Redesigning a nanobody against a DUF2695 domain protein

The target is a DUF2695 domain-containing protein from Pseudonocardiaceae: MSQDKARRKQLREAHKAAERDRRIALCPLTEQELADLVADLEAAVELHGCDHSTRFAEVWAAAHGRDWADLDEGLAELGGYCDCEISVNCDPDTVFGR

The starting binder is a 122-residue nanobody: DVQLVESGGGSVQAGGSLRLSCAASGRTLDDYVMAWFRQAPGKEREFVVAIRWRSGSTSYADSVKGRFTISVDNAKDTVYLQMNSLKPEDTAVYYCAAFRLRRGGIPGESYWGLGTQVTVSS

Predicted complex (target, then binder):
């Protein structure tokens, strides 16, 4: 591998690591809590569709004693602005994985 | 720009306690998430704890929950990490980080300190 090619790969890997650190720090839930939320949202969206609100995530938060303002902020930073975006973009493997 | 300076690291016996400090300067922190990460030799850097400056809301890695407590001193722009019941597995360089909250998904500002060493002997 050329030195230029190896350097570009190294920079991409450093950027991925930094973005993962940021996602984990911004995530308002543990990995297990996030997995539980996403599974519930997937089921709800499959059954009822997404109206581009966070209505199902808000129900989940209330049921689990979580402050919605903090969850909303953190999920939005992770790309989840509605129930379907949360279920797709905030997947635990994406947030906590490599 | 935000500058972060960690202090308070050292060596302790297992079961002991340490308190880390992270002094921030350069900007107001209202729109920041402050975090501690740690890195042991030969391992990837791992998340320890975060606190939302404005709300005080916290999140902890499972491995430290119940033993570590993060807090802030708004007047001093300083973040603290109280580490109790320390284990040899907690041995690492501890880094303070600041992540600016930004709507719209643009790459956020991230600032890191140089780290402080914590060594826990069995």
């Amino acid at each position: 591998m050329s030195q230029d090619k190896a350097r570009r790969k190294q920079l991409r890997e450093a950027h991925k690591a930094a973005e993962r650190d940021r996602r984990i720090a911004l995530c308002p839930l543990t990995e297990q809590e996030l997995a539980d939320l996403v599974a519930d949202l997937e089921a709800a969206v499959e059954l009822h569709g997404c109206d581009h609100s966070t209505r199902f995530a808000e129900v989940w938060a209330a049921a689990h004693g979580r402050d919605w303002a903090d969850l909303d902020e953190g999920l939005a930073e992770l790309g989840g602005y509605c129930d379907c975006e949360i279920s797709v973009n905030c997947d635990p493997d994406t947030v906590f994985g490599r | 720009d935000v500058q972060l300076v960690e202090s308070g690291g050292g060596s302790v016996q297992a079961g002991g306690s340490l308190r880390l400090s992270c002094a921030a300067s350069g900007r107001t922190l209202d729109d920041y998430v402050m975090a501690w990460f740690r890195q042991a030799p030969g391992k990837e850097r791992e998340f320890v704890v975060a606190i939302r400056w404005r709300s005080g809301s916290t999140s902890y890695a499972d491995s430290v929950k119940g033993r570590f407590t993060i807090s802030v001193d708004n007047a001093k722009d300083t973040v603290y990490l109280q580490m109790n019941s320390l284990k040899p597995e907690d041995t690492a360089v501890y880094y303070c980080a600041a992540f600016r909250l930004r709507r719209g998904g643009i790459p956020g500002e991230s600032y890191w300190g140089l780290g402080t060493q914590v060594t826990v002997s069995s």

The site spans a helical stretch of the target around D21, R22, A25 and L26, the loop after it, and an acidic helix bearing D70, E73 and E77. The nanobody covers the first stretch with framework residues and CDR3, while CDR2 and CDR3 reach the acidic helix. Numbering is sequential along each chain, not an antibody scheme.

All structures and binding effects here are computed, not measured. Each mutant is built on and compared with the best design so far, called the reference.

Changing S to Y at position 110, in CDR3, is predicted to weaken binding. The serine only grazes the target's R22, while the tyrosine rests against A18. Meanwhile the binder's R100 loses its backbone hydrogen bond to R22, which may outweigh the new packing.

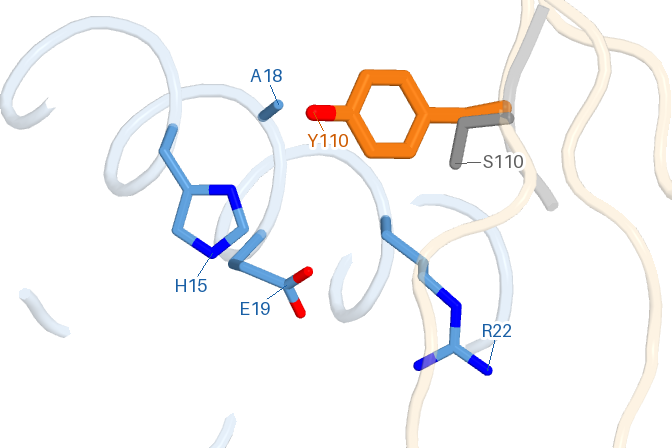
S to Y at 110 near target H15, A18, E19 and R22, with the old side chain gray, the new one orange and target residues blue. Each close-up shows one of several predicted models, with close polar atoms joined by dashes; the discussion ignores those that don't recur across predictions.

A mutant with R to T at position 52, S to R at 57 and G to W at 108 badly underperforms in silico. In CDR2, R52 hydrogen-bonds to the target's L26 backbone and forms a salt bridge with E73; threonine keeps neither. R57 merely lies against D70, where serine made a hydrogen bond. W108 adds packing on the target's A18, E19 and R22, but hydrogen bonds elsewhere disappear. No single replacement can be blamed.

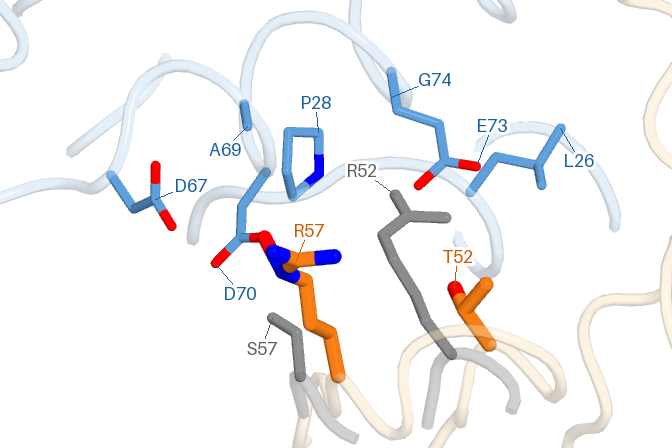
R to T at 52 and S to R at 57, near target L26, D70 and E73.

With R to G at position 52, R to E at 100 and R to V at 103, predicted binding is much weaker. No reliable complex emerges. Stripping three positive charges from a binder facing acidic residues is a plausible cause, though their effects cannot be separated.

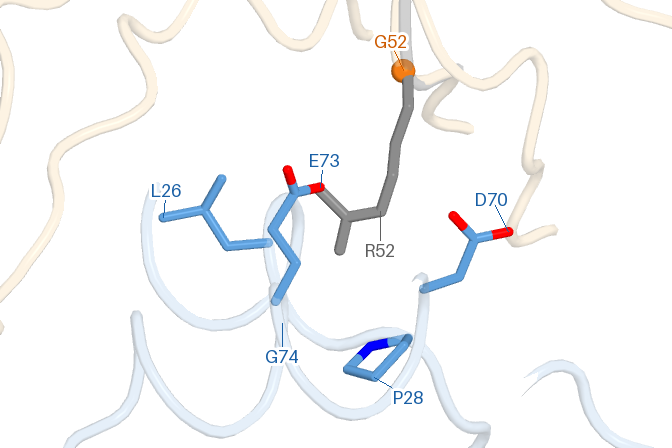
R to G at 52, laid onto the reference pose near target L26, D70 and E73.

Replacing S with F at position 59, in CDR2, is expected to enhance affinity. Serine hardly reaches the target's C27, whereas the ring lies across P28, L29 and T30. Covering this loop with a nonpolar group seems worth the lost hydrogen bond between the binder's S55 and the target's D70. This mutant becomes the reference.

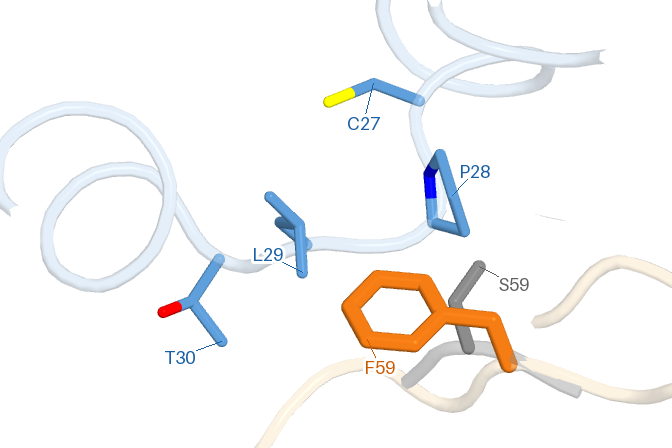
S to F at 59, beside target C27, P28, L29 and T30.

R to P at position 102 gives a poorer predicted binder. Proline still touches the target's E77 and removes a positive charge close to R22, but the backbone hydrogen bond to E77 goes. Proline has no amide hydrogen to donate, which may be the cost in this setting.

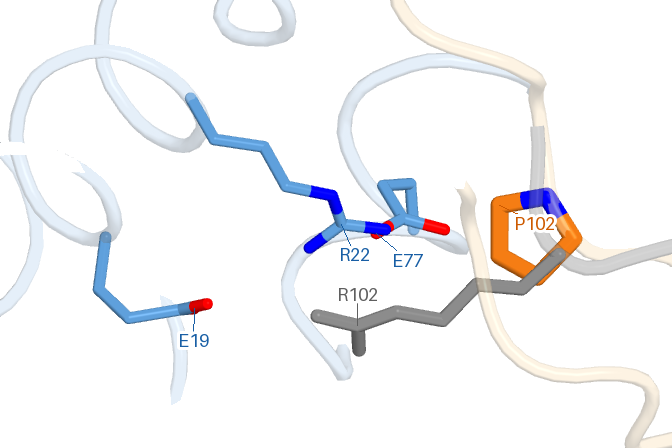
R to P at 102, near target E19, R22 and E77.

The mutant with F to L at position 59 outperforms the reference in silico. Leucine stays on the target's L29 and T30 while letting go of P28. The binder's S55 regains its bond to D70 and its F99 reaches L26, although its E44 loses a salt bridge to the target's R98. The smaller hydrophobic side chain may let the surrounding interface settle better. L59 is carried forward.

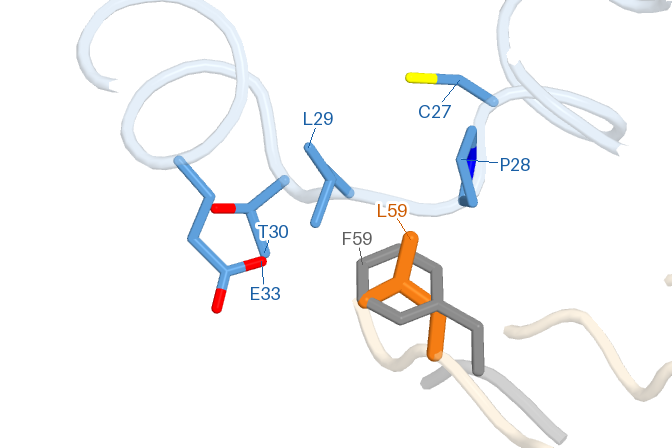
F to L at 59, beside target P28, L29 and T30.

On this new reference, S to Y at position 110 is predicted to weaken binding sharply. The model cannot place the binder reliably, and serine's faint contact with the target's R22 does not explain why.

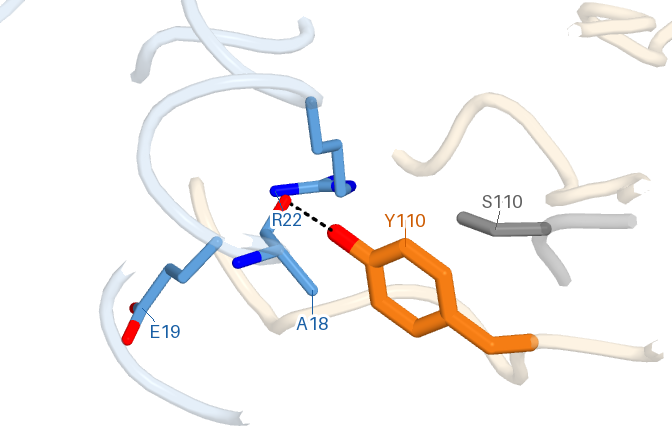
S to Y at 110, near target A18, E19 and R22.

L to A at position 101, in CDR3, is expected to reduce affinity. Leucine lies against the target's E73 and E77, while alanine reaches only E73. Salt bridges form from the binder's E44 to R98 and from its R52 to D70, but apparently do not make up for the lost packing here.

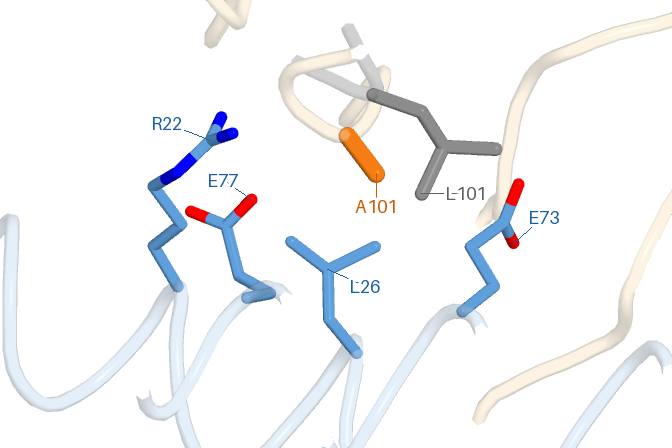
L to A at 101, near target L26, E73 and E77.

Combining R to S at position 52, F to W at 99 and G to D at 108 yields a far poorer predicted binder. There is no dependable structure to inspect. The mutant removes the arginine that pairs with the target's E73, enlarges the ring on R22, A25 and L26, and adds an acid near R22; any of these could contribute.

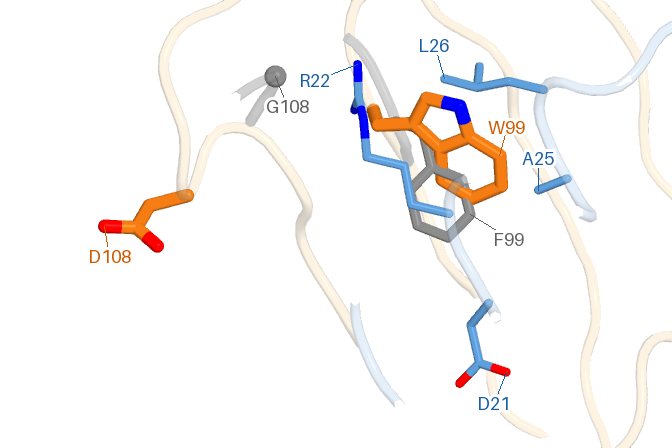
F to W at 99 and G to D at 108, laid onto the reference pose near target R22, A25 and L26.

L to P at position 101 leaves predicted binding about the same. Proline keeps contact with the target's E73 and trades E77 for L26, while the binder's L59 picks up P28. The exchange looks roughly even, and the reference stands.

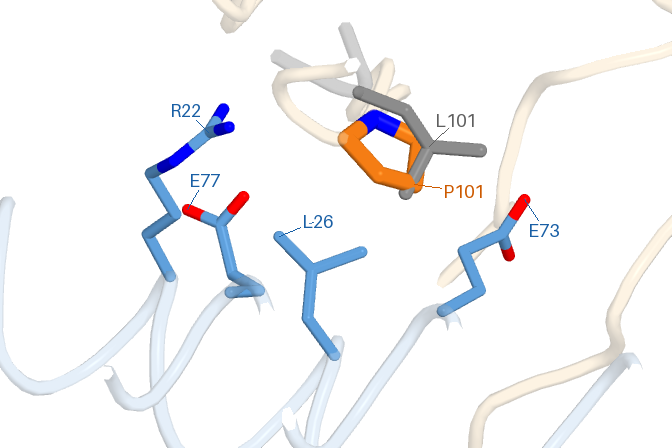
L to P at 101, near target L26, E73 and E77.

Predicted binding is much weaker with R to F at position 52. No trustworthy complex is found. Phenylalanine offers bulk but can neither pair with the target's E73 nor hydrogen-bond to the L26 backbone, suggesting that this position needs arginine's polar end.

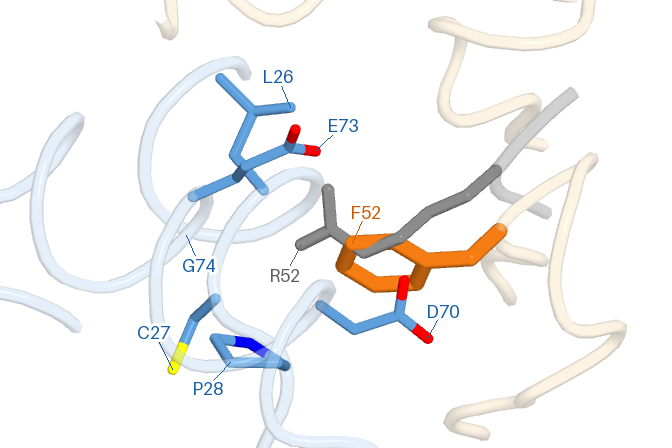
R to F at 52, near target L26, D70 and E73.

Together, R to P at position 52, L to Y at 59 and L to Q at 101 are expected to reduce affinity greatly. Y59 shifts from the target's L29 and T30 toward C27 and P28 and hydrogen-bonds to the A25 backbone, and Q101 hydrogen-bonds to E73. P52, however, makes no lasting contact. Losing the arginine is a likely contributor, though it is not isolated here.

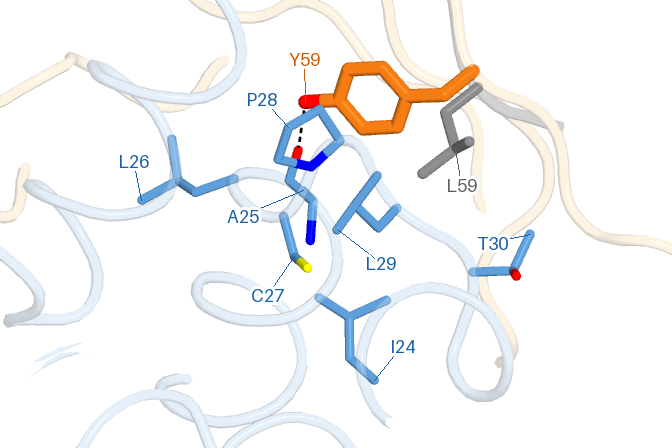
L to Y at 59, near target A25, C27, P28 and L29.

F to A at position 99, in CDR3, underperforms by a wide margin in silico. The binder no longer docks convincingly. The phenyl ring covers the target's R22, A25 and L26, and a methyl group probably leaves that central patch unfilled.

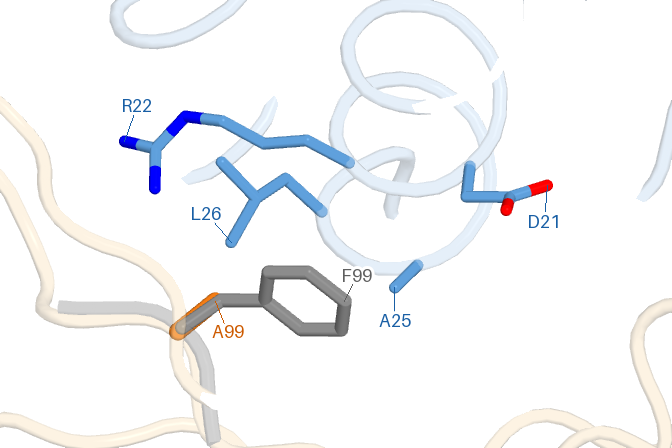
F to A at 99, laid onto the reference pose near target R22, A25 and L26.

F to Y at position 99 makes little difference to predicted affinity. Tyrosine covers the same target residues, consistent with the ring being what matters. The binder's L59 gains P28, while its R100 and E109 lose backbone hydrogen bonds to R22 and its W112 leaves D21. The reference keeps phenylalanine.

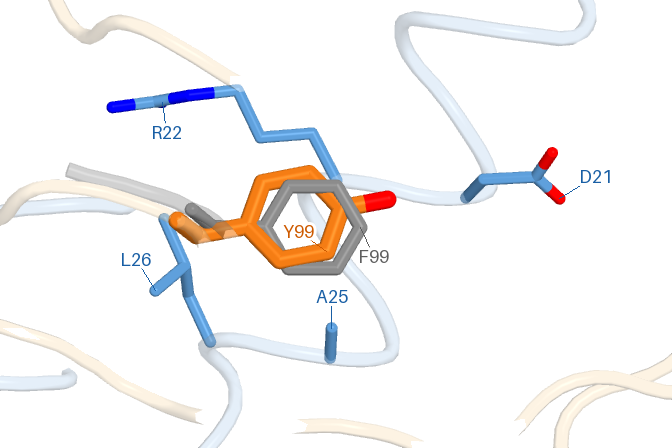
F to Y at 99, beside target D21, R22, A25 and L26.

A mutant with L to A at position 101, R to P at 102 and S to Y at 110 is predicted to strengthen binding. A101 now sits on the target's L26 and E77, P102 loses steady contact, and Y110 packs against H15 and A18 and hydrogen-bonds to H15. The binder's R52 now also packs against E73, and its E44 regains R98, although some hydrogen bonds elsewhere are lost.

Each replacement underperformed alone on an earlier reference, so none can take the credit. Perhaps together they reshape CDR3 enough for the tyrosine to reach the target's H15. All three are carried forward.

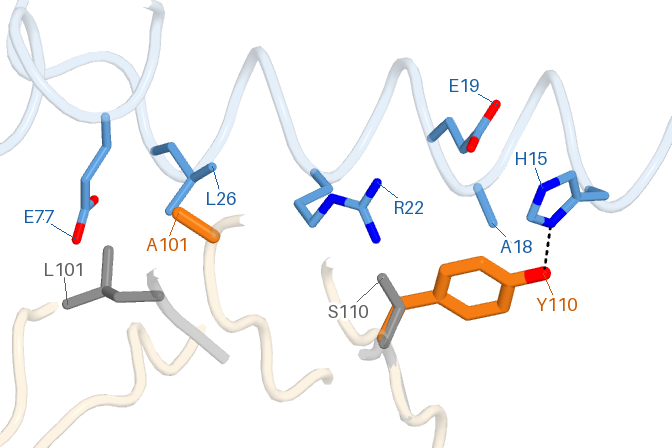
L to A at 101 and S to Y at 110, with the old binder laid onto the new pose, near target H15, A18, L26 and E77.

R to K at position 52, L to I at 59 and F to D at 99 make a much poorer predicted binder. The complex cannot be modelled with confidence. Aspartate would put a negative charge beside the target's D21 in place of a packed ring, but the other replacements may share the blame.

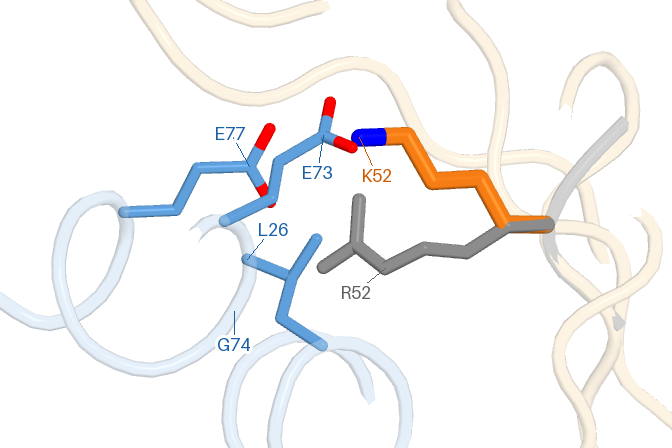
R to K at 52, laid onto the reference pose near target L26, E73 and E77.

On its own, R to K at position 52 underperforms in silico. Lysine keeps the salt bridge to the target's E73 but loses the one to E77 and the hydrogen bond to the L26 backbone, while the binder's S57 gains a bond to D70. Charge seems to do only part of the job, with arginine's broad guanidinium group reaching several partners at once.

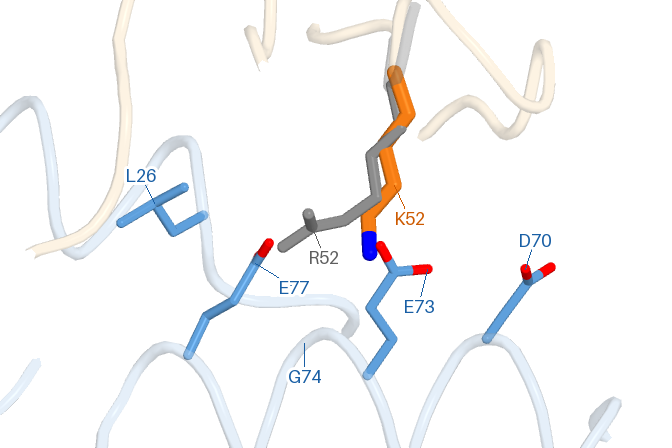
R to K at 52, near target L26, E73 and E77.

R to N at position 52 is predicted to weaken binding severely. No credible binding mode remains. Asparagine is polar but neutral, and probably too short to link the target's L26 backbone with E73 and E77.

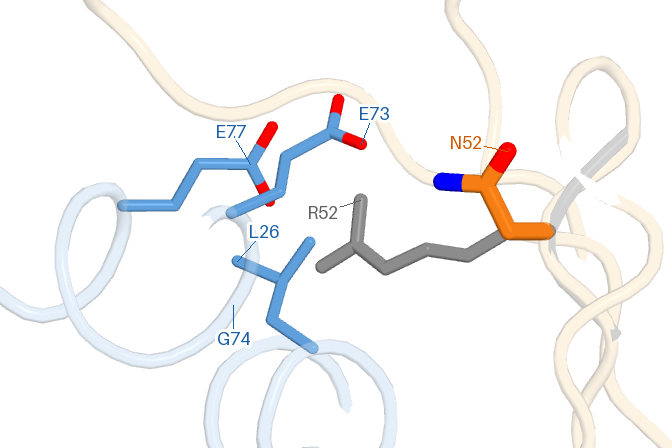
R to N at 52, laid onto the reference pose near target L26, E73 and E77.

The best design overall carries L59, A101, P102 and Y110. Its interface is modelled with confidence, and its predicted binding is much stronger than that of the starting nanobody.

Its sequence is: DVQLVESGGGSVQAGGSLRLSCAASGRTLDDYVMAWFRQAPGKEREFVVAIRWRSGSTLYADSVKGRFTISVDNAKDTVYLQMNSLKPEDTAVYYCAAFRAPRGGIPGEYYWGLGTQVTVSS

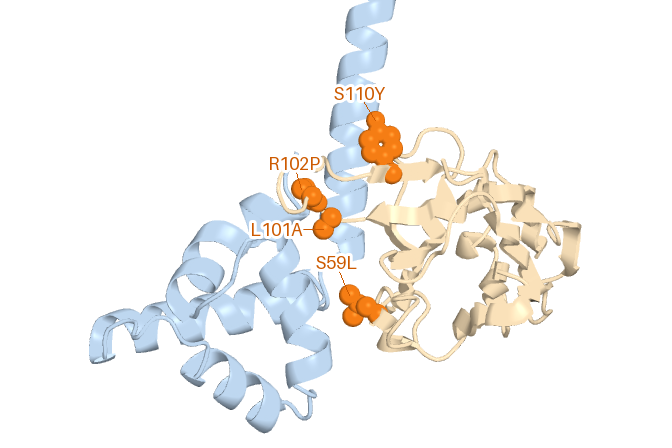
The whole final complex, with the target pale blue, the binder pale orange and side chains that differ from the start as orange spheres.

For this target, the predictions favor arginine at binder position 52, linking the L26 backbone to E73 and E77, and an aromatic ring, phenylalanine or tyrosine, at 99 over R22 and A25. They favor a hydrophobic side chain at 59 against the loop around L29, with leucine ahead of phenylalanine. Tyrosine at 110 reaches the target's H15 and pays off only in the company of A101 and P102.

The framework supplies the rest, though it was never varied: the binder's F37, F47 and W112 pack along the target's D21 to A25 stretch, while its R45 and E44 pair with D21 and R98. The predictions argue against replacing R52, even with lysine, against shrinking F99, and against adopting the CDR3 replacements at 101, 102 and 110 one at a time.